# Fitting a minibinder to a DUF218 domain-containing protein

The site on this DUF218 domain-containing protein poses a mixed chemical problem. Charged side chains lie among tyrosines, leucines and loops with exposed backbone, so a binder must cover greasy surface while offering partners to the polar groups it takes away from water.

Target sequence: MALSTETLRLAQLIWDYHHVNHTVQPADCIMVLGSHDLRVAERGAELWLQGYAPWLLLAGGLGRLTLGLWQETEADKFASVARQMGVPAEHILIENRSTNTGENVALAYQLLQARQIQVNRFILVQKPYMERRTLATFEKQWPGKQTEILVTSPQISFADYPNPEVSPEEVIAIMLGDLQRIKVYPEKGYQTYQPIPAEVWSAYEQLIAQGFTNHLIAE

Starting minibinder, 86 residues: MIFKDKKGKELNAKEAFALLYARAEGKEDASFDDLPPEMKDELIPKSEEQLKERLRKEGKKIVDYYEKKGDPDAEIFKKLIEEVLK

Predicted complex (target, then binder):
Amino acid sequence: MALSTETLRLAQLIWDYHHVNHTVQPADCIMVLGSHDLRVAERGAELWLQGYAPWLLLAGGLGRLTLGLWQETEADKFASVARQMGVPAEHILIENRSTNTGENVALAYQLLQARQIQVNRFILVQKPYMERRTLATFEKQWPGKQTEILVTSPQISFADYPNPEVSPEEVIAIMLGDLQRIKVYPEKGYQTYQPIPAEVWSAYEQLIAQGFTNHLIAE
Amino acid sequence: MIFKDKKGKELNAKEAFALLYARAEGKEDASFDDLPPEMKDELIPKSEEQLKERLRKEGKKIVDYYEKKGDPDAEIFKKLIEEVLK
């Protein structure tokens, strides 16, 4: 089914809201967060190769369901991409045992502490429409309270982001689920509060009414 | 159909899905109440329609995982799929 012009306009509002628009600056560590989209790993490796940090930390252990079928964790796939792009293995840190987002944060912290790597500034790399939730999660859960957190993503437009494995409709449904979590999760203690402009929330409600509900959580 | 975890807690189909998914993802010995609250909030499907969609999309992978390990949870998960998708 083709998406209407109005649906795409509403989706663009949600897409834009999810971006935090940080300027990348030299940092102590680049951390790539797990996803099915290898473009996230490419972005992290590009930043390392440009000299933005001495460490590239690749996180994502939620591949256990696929280890017997798909060979690798998300972090292991990311490491292969980074090495092919020229990042030396001795500058790659791998955290591949986490089973949820909160574990990604805790295990990354433990790994850095065990390696005696001090991080005063992080660059986090995630999918474009997850930048805001990534920021909110790390602000809440990262133990280094004085750590500056910058978030970035593959620099890809909403129009270009979908691919054969993830349809535009699925991207919309995921974006709405992430917005719902931005609304709901702060009171549960999982994330910091992120303001939601009225026009963004209105777009959310209109898109929910159109049926993009597959990634919503129970409230 | 009533599903039970290893401590005998009765679970509805959505909760059973969440537990079996979580166990396949690395919580291998967990009972339902051992799951972290954030994990429950993420994994329990919001609706019967969402549960059906998750089972259609991911059900085979989960069954294959349990079968490869020789885990009797494979049969429990197959019954969950049959019950929900019929």

All structures and outcomes here are computed, with effects on binding inferred from modelled complexes rather than measured. Each trial makes substitutions in the working design, initially the starting sequence, and is compared with it.

## Trial 1: Y21I and K61R

With Y21I and K61R, the design is a better predicted binder. In the binder's first helix, Tyr21 only grazes target Leu65, whereas Ile21 rests against target Arg64. In the third helix, Lys61 lies on target Leu69, while Arg61 stretches along target Leu67, Gly68 and Leu69 and hydrogen-bonds to the Leu67 backbone. Arginine's broad hydrogen-donating tip plausibly suits this loop, though either substitution could account for the gain. Both are kept.

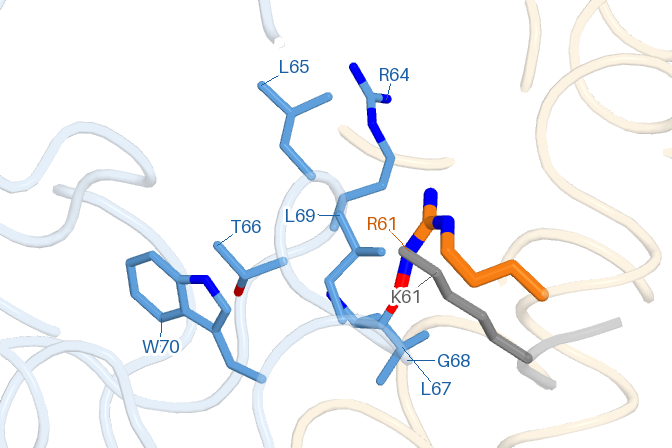
K61R beside target Leu67, Gly68 and Leu69, with the old side chain gray, the new one orange and target residues blue. Dashes in these pictures mark polar contacts in a single prediction; a bond that most other predictions lack is treated as absent in the text.

## Trial 2: E25V and K57E

Together, E25V and K57E are predicted to destabilize the complex greatly, leaving no reliable binding pose. Binder Glu25, in the first helix, normally lies against target Leu62, Gly63 and Arg64 and hydrogen-bonds to the Arg64 backbone. Binder Lys57, in the third helix, forms a salt bridge with target Glu170. Either loss could matter, and the pair is dropped.

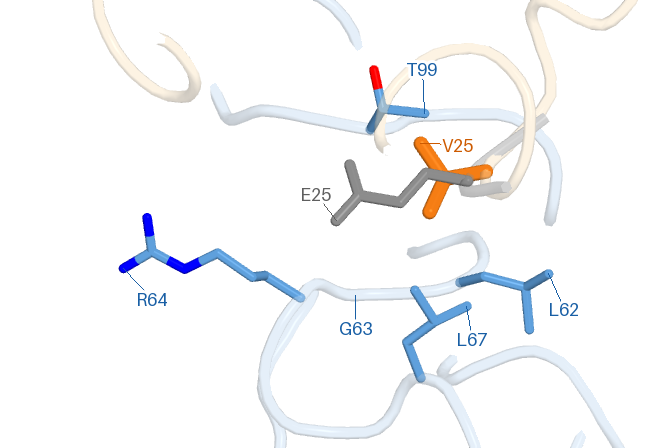
E25V, overlaid on the earlier pose, near target Leu62, Gly63 and Arg64.

## Trial 3: E25V

E25V alone ranks far lower, again without a dependable pose. This substitution is therefore enough to explain the previous result. Valine is short and branched, and its side chain cannot hydrogen-bond, so it probably cannot replace glutamate against the target's Leu62–Arg64 loop. The binder retains Glu25.

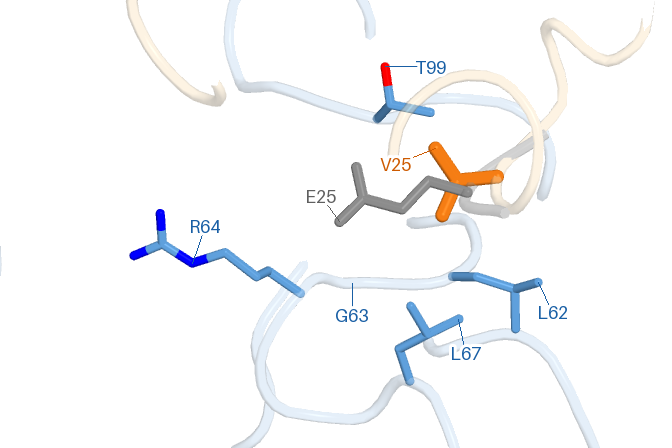
E25V, placed on the earlier pose, with target Leu62, Arg64 and Thr99.

## Trial 4: E42A and K57R

The modelled interaction gets much weaker with E42A and K57R, and the binder's placement becomes uncertain. Glu42, in the binder's second helix, makes a salt bridge with target Arg181 and a hydrogen bond with target Tyr185. Alanine can do neither, whereas Arg57 preserves the charge that pairs with target Glu170. E42A is thus the likelier cause, though it is not isolated. Neither is kept.

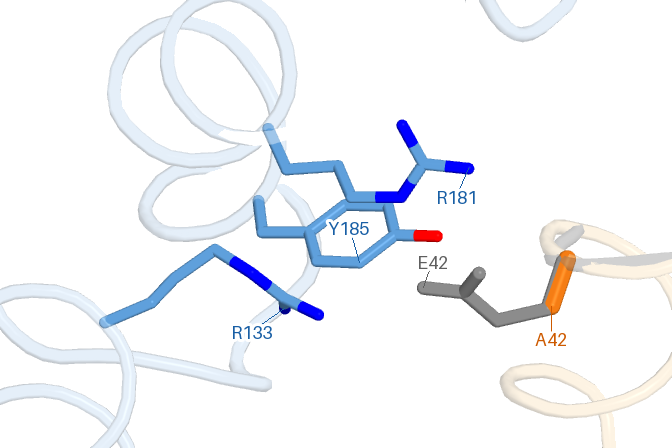
E42A, overlaid on the earlier pose, facing target Arg133, Arg181 and Tyr185.

## Trial 5: E38R and K68E

E38R and K68E make a far poorer predicted binder, with no convincing docked arrangement. Glu38, in the binder's second helix, sits against target Tyr190 and shares a backbone hydrogen bond with it. Binder Lys68, in the third helix, only brushes target Gln71. The charge reversal at 38 lies in the closer contact and may matter more, but both are discarded.

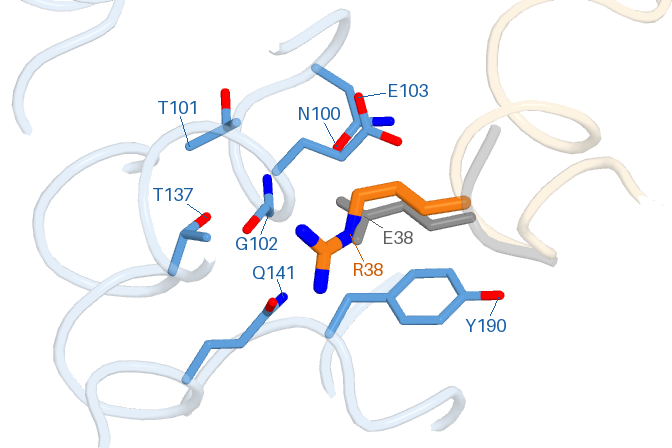
E38R, placed on the earlier pose, among target Asn100, Gln141 and Tyr190.

## Trial 6: E25D and R61F

Combining E25D with R61F ranks far lower and yields no trustworthy pose. Aspartate keeps binder Glu25's charge but is one carbon shorter, perhaps too short to reach the target's Arg64 backbone. Phenylalanine could cover the target's leucines, but lacks the groups with which binder Arg61 can hydrogen-bond to the Leu67 backbone. The effects cannot be separated, and the working design stays unchanged.

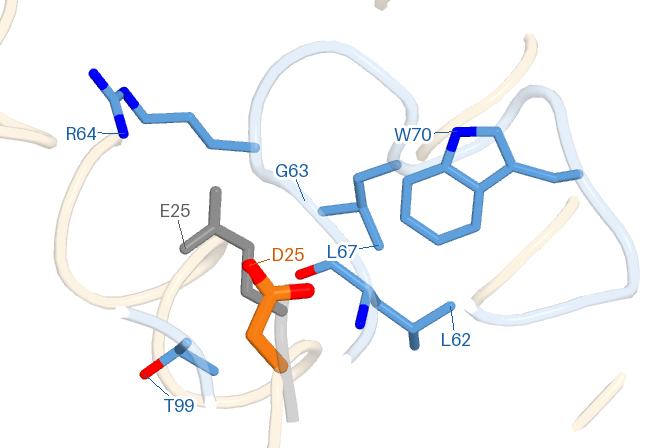
E25D next to target Leu62, Gly63 and Arg64.

## Trial 7: F17Y and K57E

F17Y and K57E are predicted to stabilize the complex. Phe17, in the binder's first helix, has no consistent target contact, but Tyr17 leans on target Arg64, as does binder Glu58 now. Binder Glu57 gives up the salt bridge to target Glu170 and merely skims target Asn214, so that bridge appears dispensable. Better enclosure of Arg64 may explain the gain, although neither substitution can claim it alone. Both enter the working design.

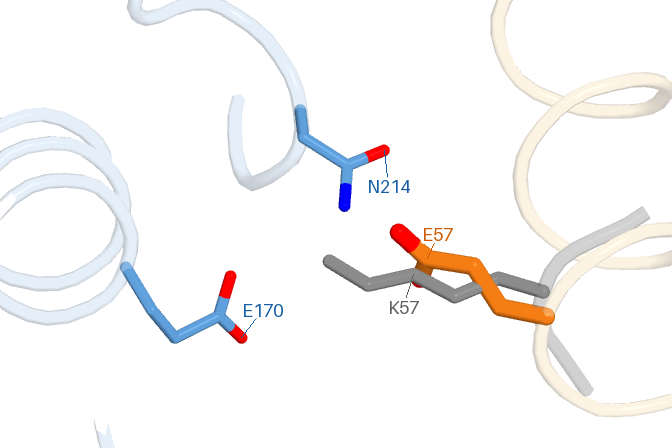
K57E with target Glu170 and Asn214.

## Trial 8: K46M

With K46M, the modelled interaction gets much weaker and no pose is well supported. Lys46, in the binder loop between the second and third helices, lies along target Leu216, Ile217 and Ala218. Methionine would seem to suit these nonpolar neighbours, so the contacts do not explain the result. The lysine's charged tip may matter, and Lys46 stays.

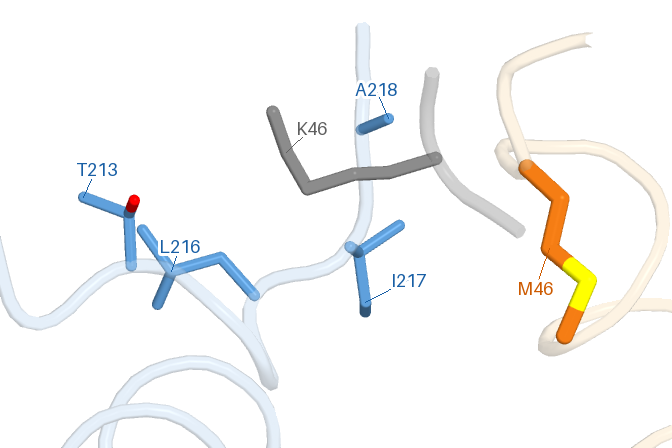
K46M alongside target Thr213, Leu216, Ile217 and Ala218.

## Trial 9: M39H and E42G

The variant carrying M39H and E42G ranks far lower, with its position on the target unresolved. Histidine replaces the flexible binder Met39, which touches target Thr99, with a polar ring. Glycine removes the carboxylate that engages target Arg181 and Tyr185, and may also loosen the binder's second helix. Either could contribute, and neither is carried forward.

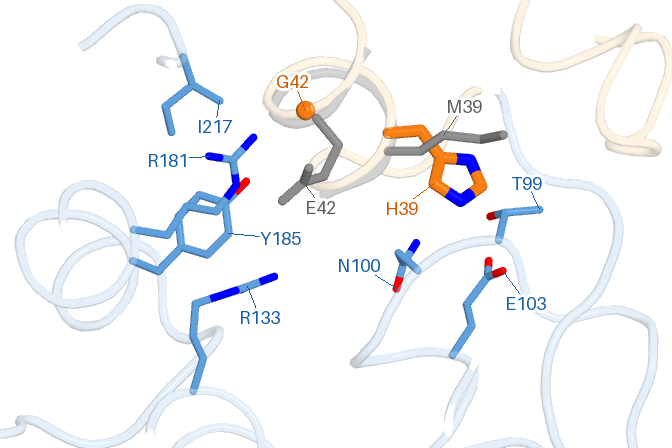
E42G and M39H, overlaid on the earlier pose, near target Thr99, Arg181 and Tyr185.

## Trial 10: P37Y

P37Y is predicted to destabilize the complex severely, and the model finds no credible pose. Pro37, in the binder's second helix, makes only glancing contact with target Tyr190, too little to explain the loss. Proline's rigid backbone may help position the neighbouring acidic residues, or tyrosine may be too bulky here. The proline remains.

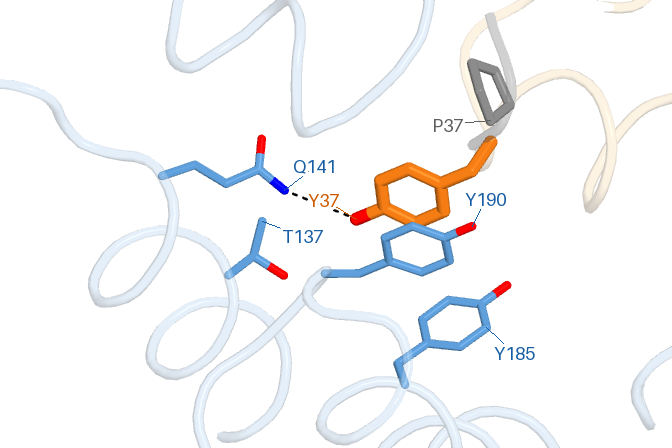
P37Y near target Gln141, Tyr185 and Tyr190.

## Trial 11: E42Y

E42Y gives a much poorer predicted binder that cannot be placed reliably. A tyrosine ring could lie against target Arg181 or Tyr185, but it cannot form a salt bridge. This single substitution, consistent with the alanine and glycine variants, suggests that binder position 42 needs its negative charge. Glu42 is retained.

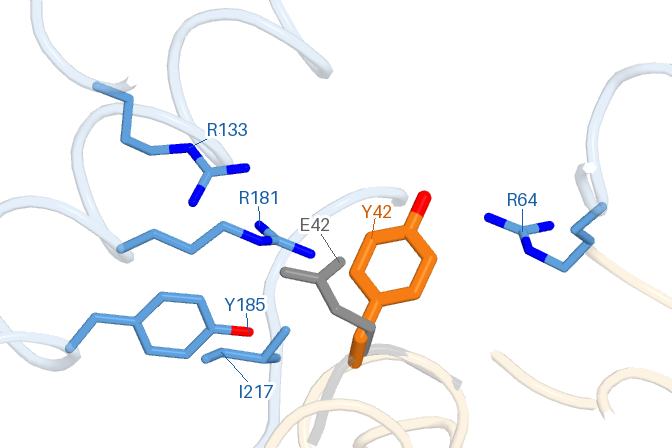
E42Y, placed on the earlier pose, facing target Arg133, Arg181 and Tyr185.

## Trial 12: E38Y

E38Y leaves the ranking essentially unchanged. Like the glutamate, binder Tyr38 touches target Asn100 and Tyr190 and keeps the backbone hydrogen bond to Tyr190. It also reaches target Tyr185. Elsewhere, binder Glu25 gains contact with target Arg64, while binder Met39 loses target Thr99. Position 38 seems not to require an acid, perhaps because a backbone bond can survive a change of side chain. The working design keeps Glu38.

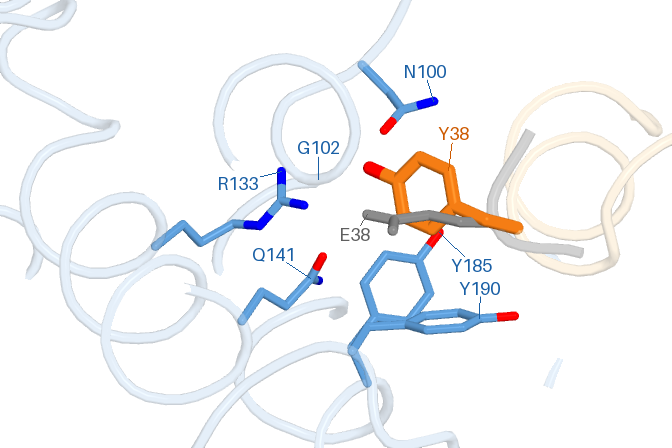
E38Y among target Asn100, Tyr185 and Tyr190.

## Trial 13: Q50E

The modelled interaction gets weaker with Q50E. Gln50, in the binder's third helix, hydrogen-bonds to the backbone of target Thr213, Asn214 and Leu216, whereas Glu50 hardly meets Asn214. Glutamine's amide can donate hydrogen bonds to backbone carbonyls and a carboxylate cannot, which probably explains the decline.

Binder Glu38 gains a hydrogen bond to target Gln141, and binder Lys46 gains one to the target's Thr213 backbone. However, binder Glu25 and Glu38 lose contact with target Leu62 and Asn100, respectively. Gln50 stays.

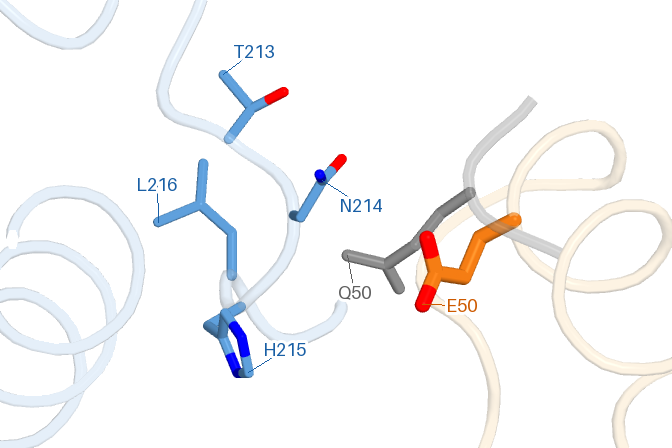
Q50E beside target Thr213, Asn214, His215 and Leu216.

## Trial 14: E25S and R54E

E25S with R54E ranks far lower, and no pose can be trusted. Arg54, in the binder's third helix, lies against the like-charged target Arg64, so an acid there looks attractive. Serine, however, lacks the reach of binder Glu25 toward the target's Arg64 backbone. That loss could mask any benefit from R54E, whose own effect remains unknown. Both are dropped.

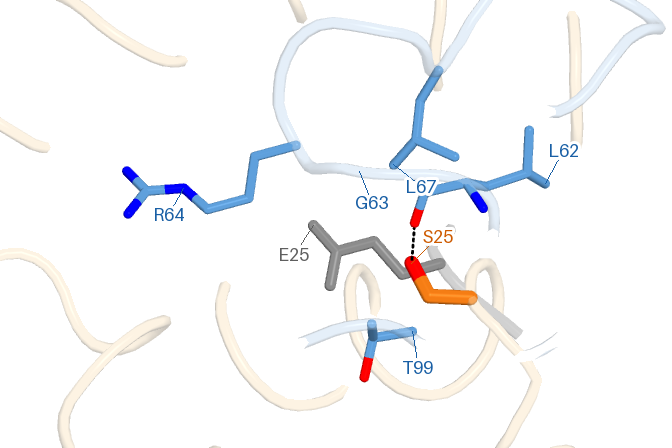
E25S near target Leu62, Gly63 and Arg64.

## Trial 15: Y17I and D41V

Y17I and D41V produce a far poorer predicted binder with no settled pose. Isoleucine removes the binder ring that rests on target Arg64. Valine replaces Asp41 of the binder's second helix, which forms a salt bridge with target Lys188 and a hydrogen bond with target Tyr190. Either loss could be responsible, and neither substitution is adopted.

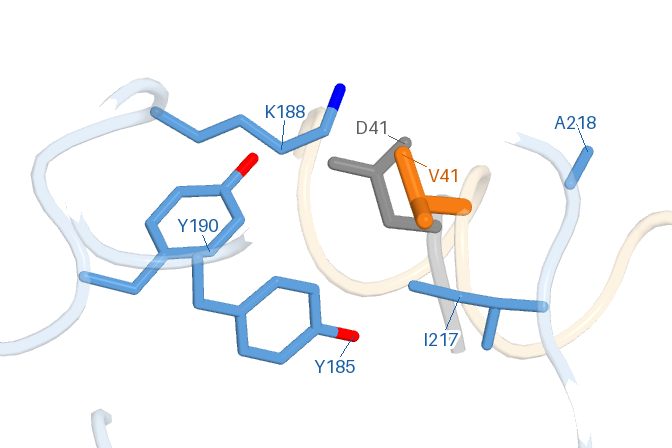
D41V, overlaid on the earlier pose, near target Tyr185, Lys188 and Tyr190.

## Trial 16: S47D

S47D is predicted to stabilize the complex. Neither serine nor aspartate at this binder loop position keeps a lasting contact with the target, though binder Ile62 now settles against target Leu67. The effect is presumably indirect: aspartate often caps the start of a helix and might steady the binder's third. S47D joins the working design.

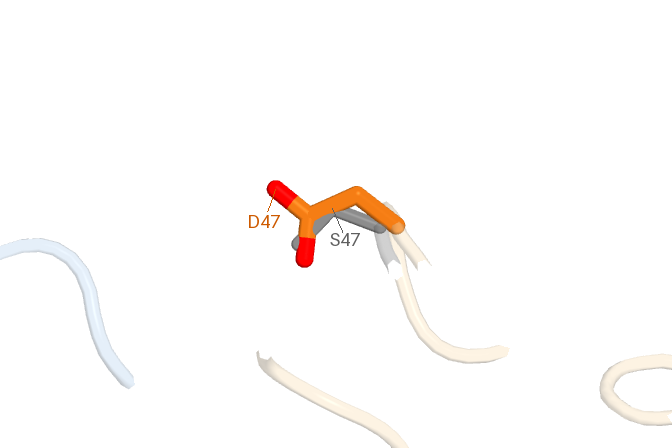
S47D in the binder, with no target residue close enough to draw.

## Trial 17: Y17Q

Y17Q ranks far lower and leaves the pose in doubt. By now binder Tyr17 only brushes target Arg64, so lost contact is an insufficient explanation. Phenylalanine and tyrosine both support a pose, while the glutamine and isoleucine variants do not, suggesting that an aromatic ring may help shape the binder itself. Tyr17 is kept.

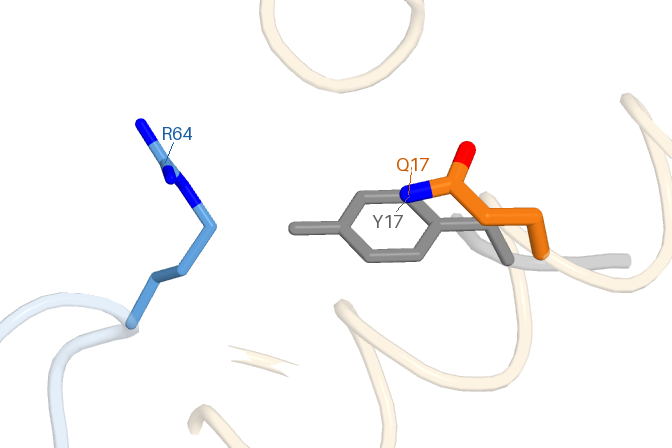
Y17Q, placed on the earlier pose, with target Arg64.

## The final design

The best design overall comes from trial 16 and carries F17Y, Y21I, S47D, K57E and K61R. It ranks far higher than the start, and its interface is predicted with confidence.

Final sequence: MIFKDKKGKELNAKEAYALLIARAEGKEDASFDDLPPEMKDELIPKDEEQLKERLREEGKRIVDYYEKKGDPDAEIFKKLIEEVLK

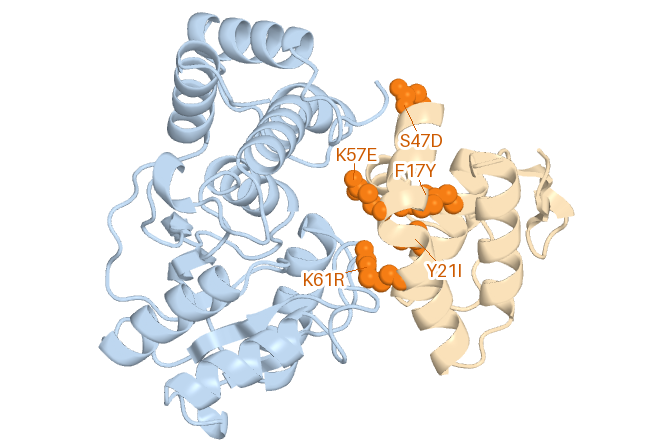
The whole final complex, with the target pale blue, the binder pale orange and side chains that differ from the start as orange spheres.

## What this target wants from a binder

Along the target's Leu62–Leu69 loop, the predictions favor long polar side chains that reach the backbone: glutamate at binder position 25 and, less directly tested, arginine at 61. In the final model, binder Ile21 and Glu58 flank target Arg64, with Glu58 forming a salt bridge, while binder Ala24, Ile62 and Tyr65 cover target Leu67.

Opposite the target's Arg181, Tyr185, Lys188 and Tyr190, the predictions favor acids that combine salt bridges with hydrogen bonds: binder Glu42 and probably Asp41. Binder position 38 accepts glutamate or tyrosine. The target's C-terminal stretch is best matched by the binder's Lys46 and the hydrogen-donating amide of Gln50.

Binder Pro37, Asp47 and an aromatic residue at 17 are also favored despite little or no direct contact. The predictions argue against shortening Glu25, removing the charge from Glu42 or Lys46, turning Gln50 into an acid, or assuming that a binder residue is free to change because it scarcely meets the target.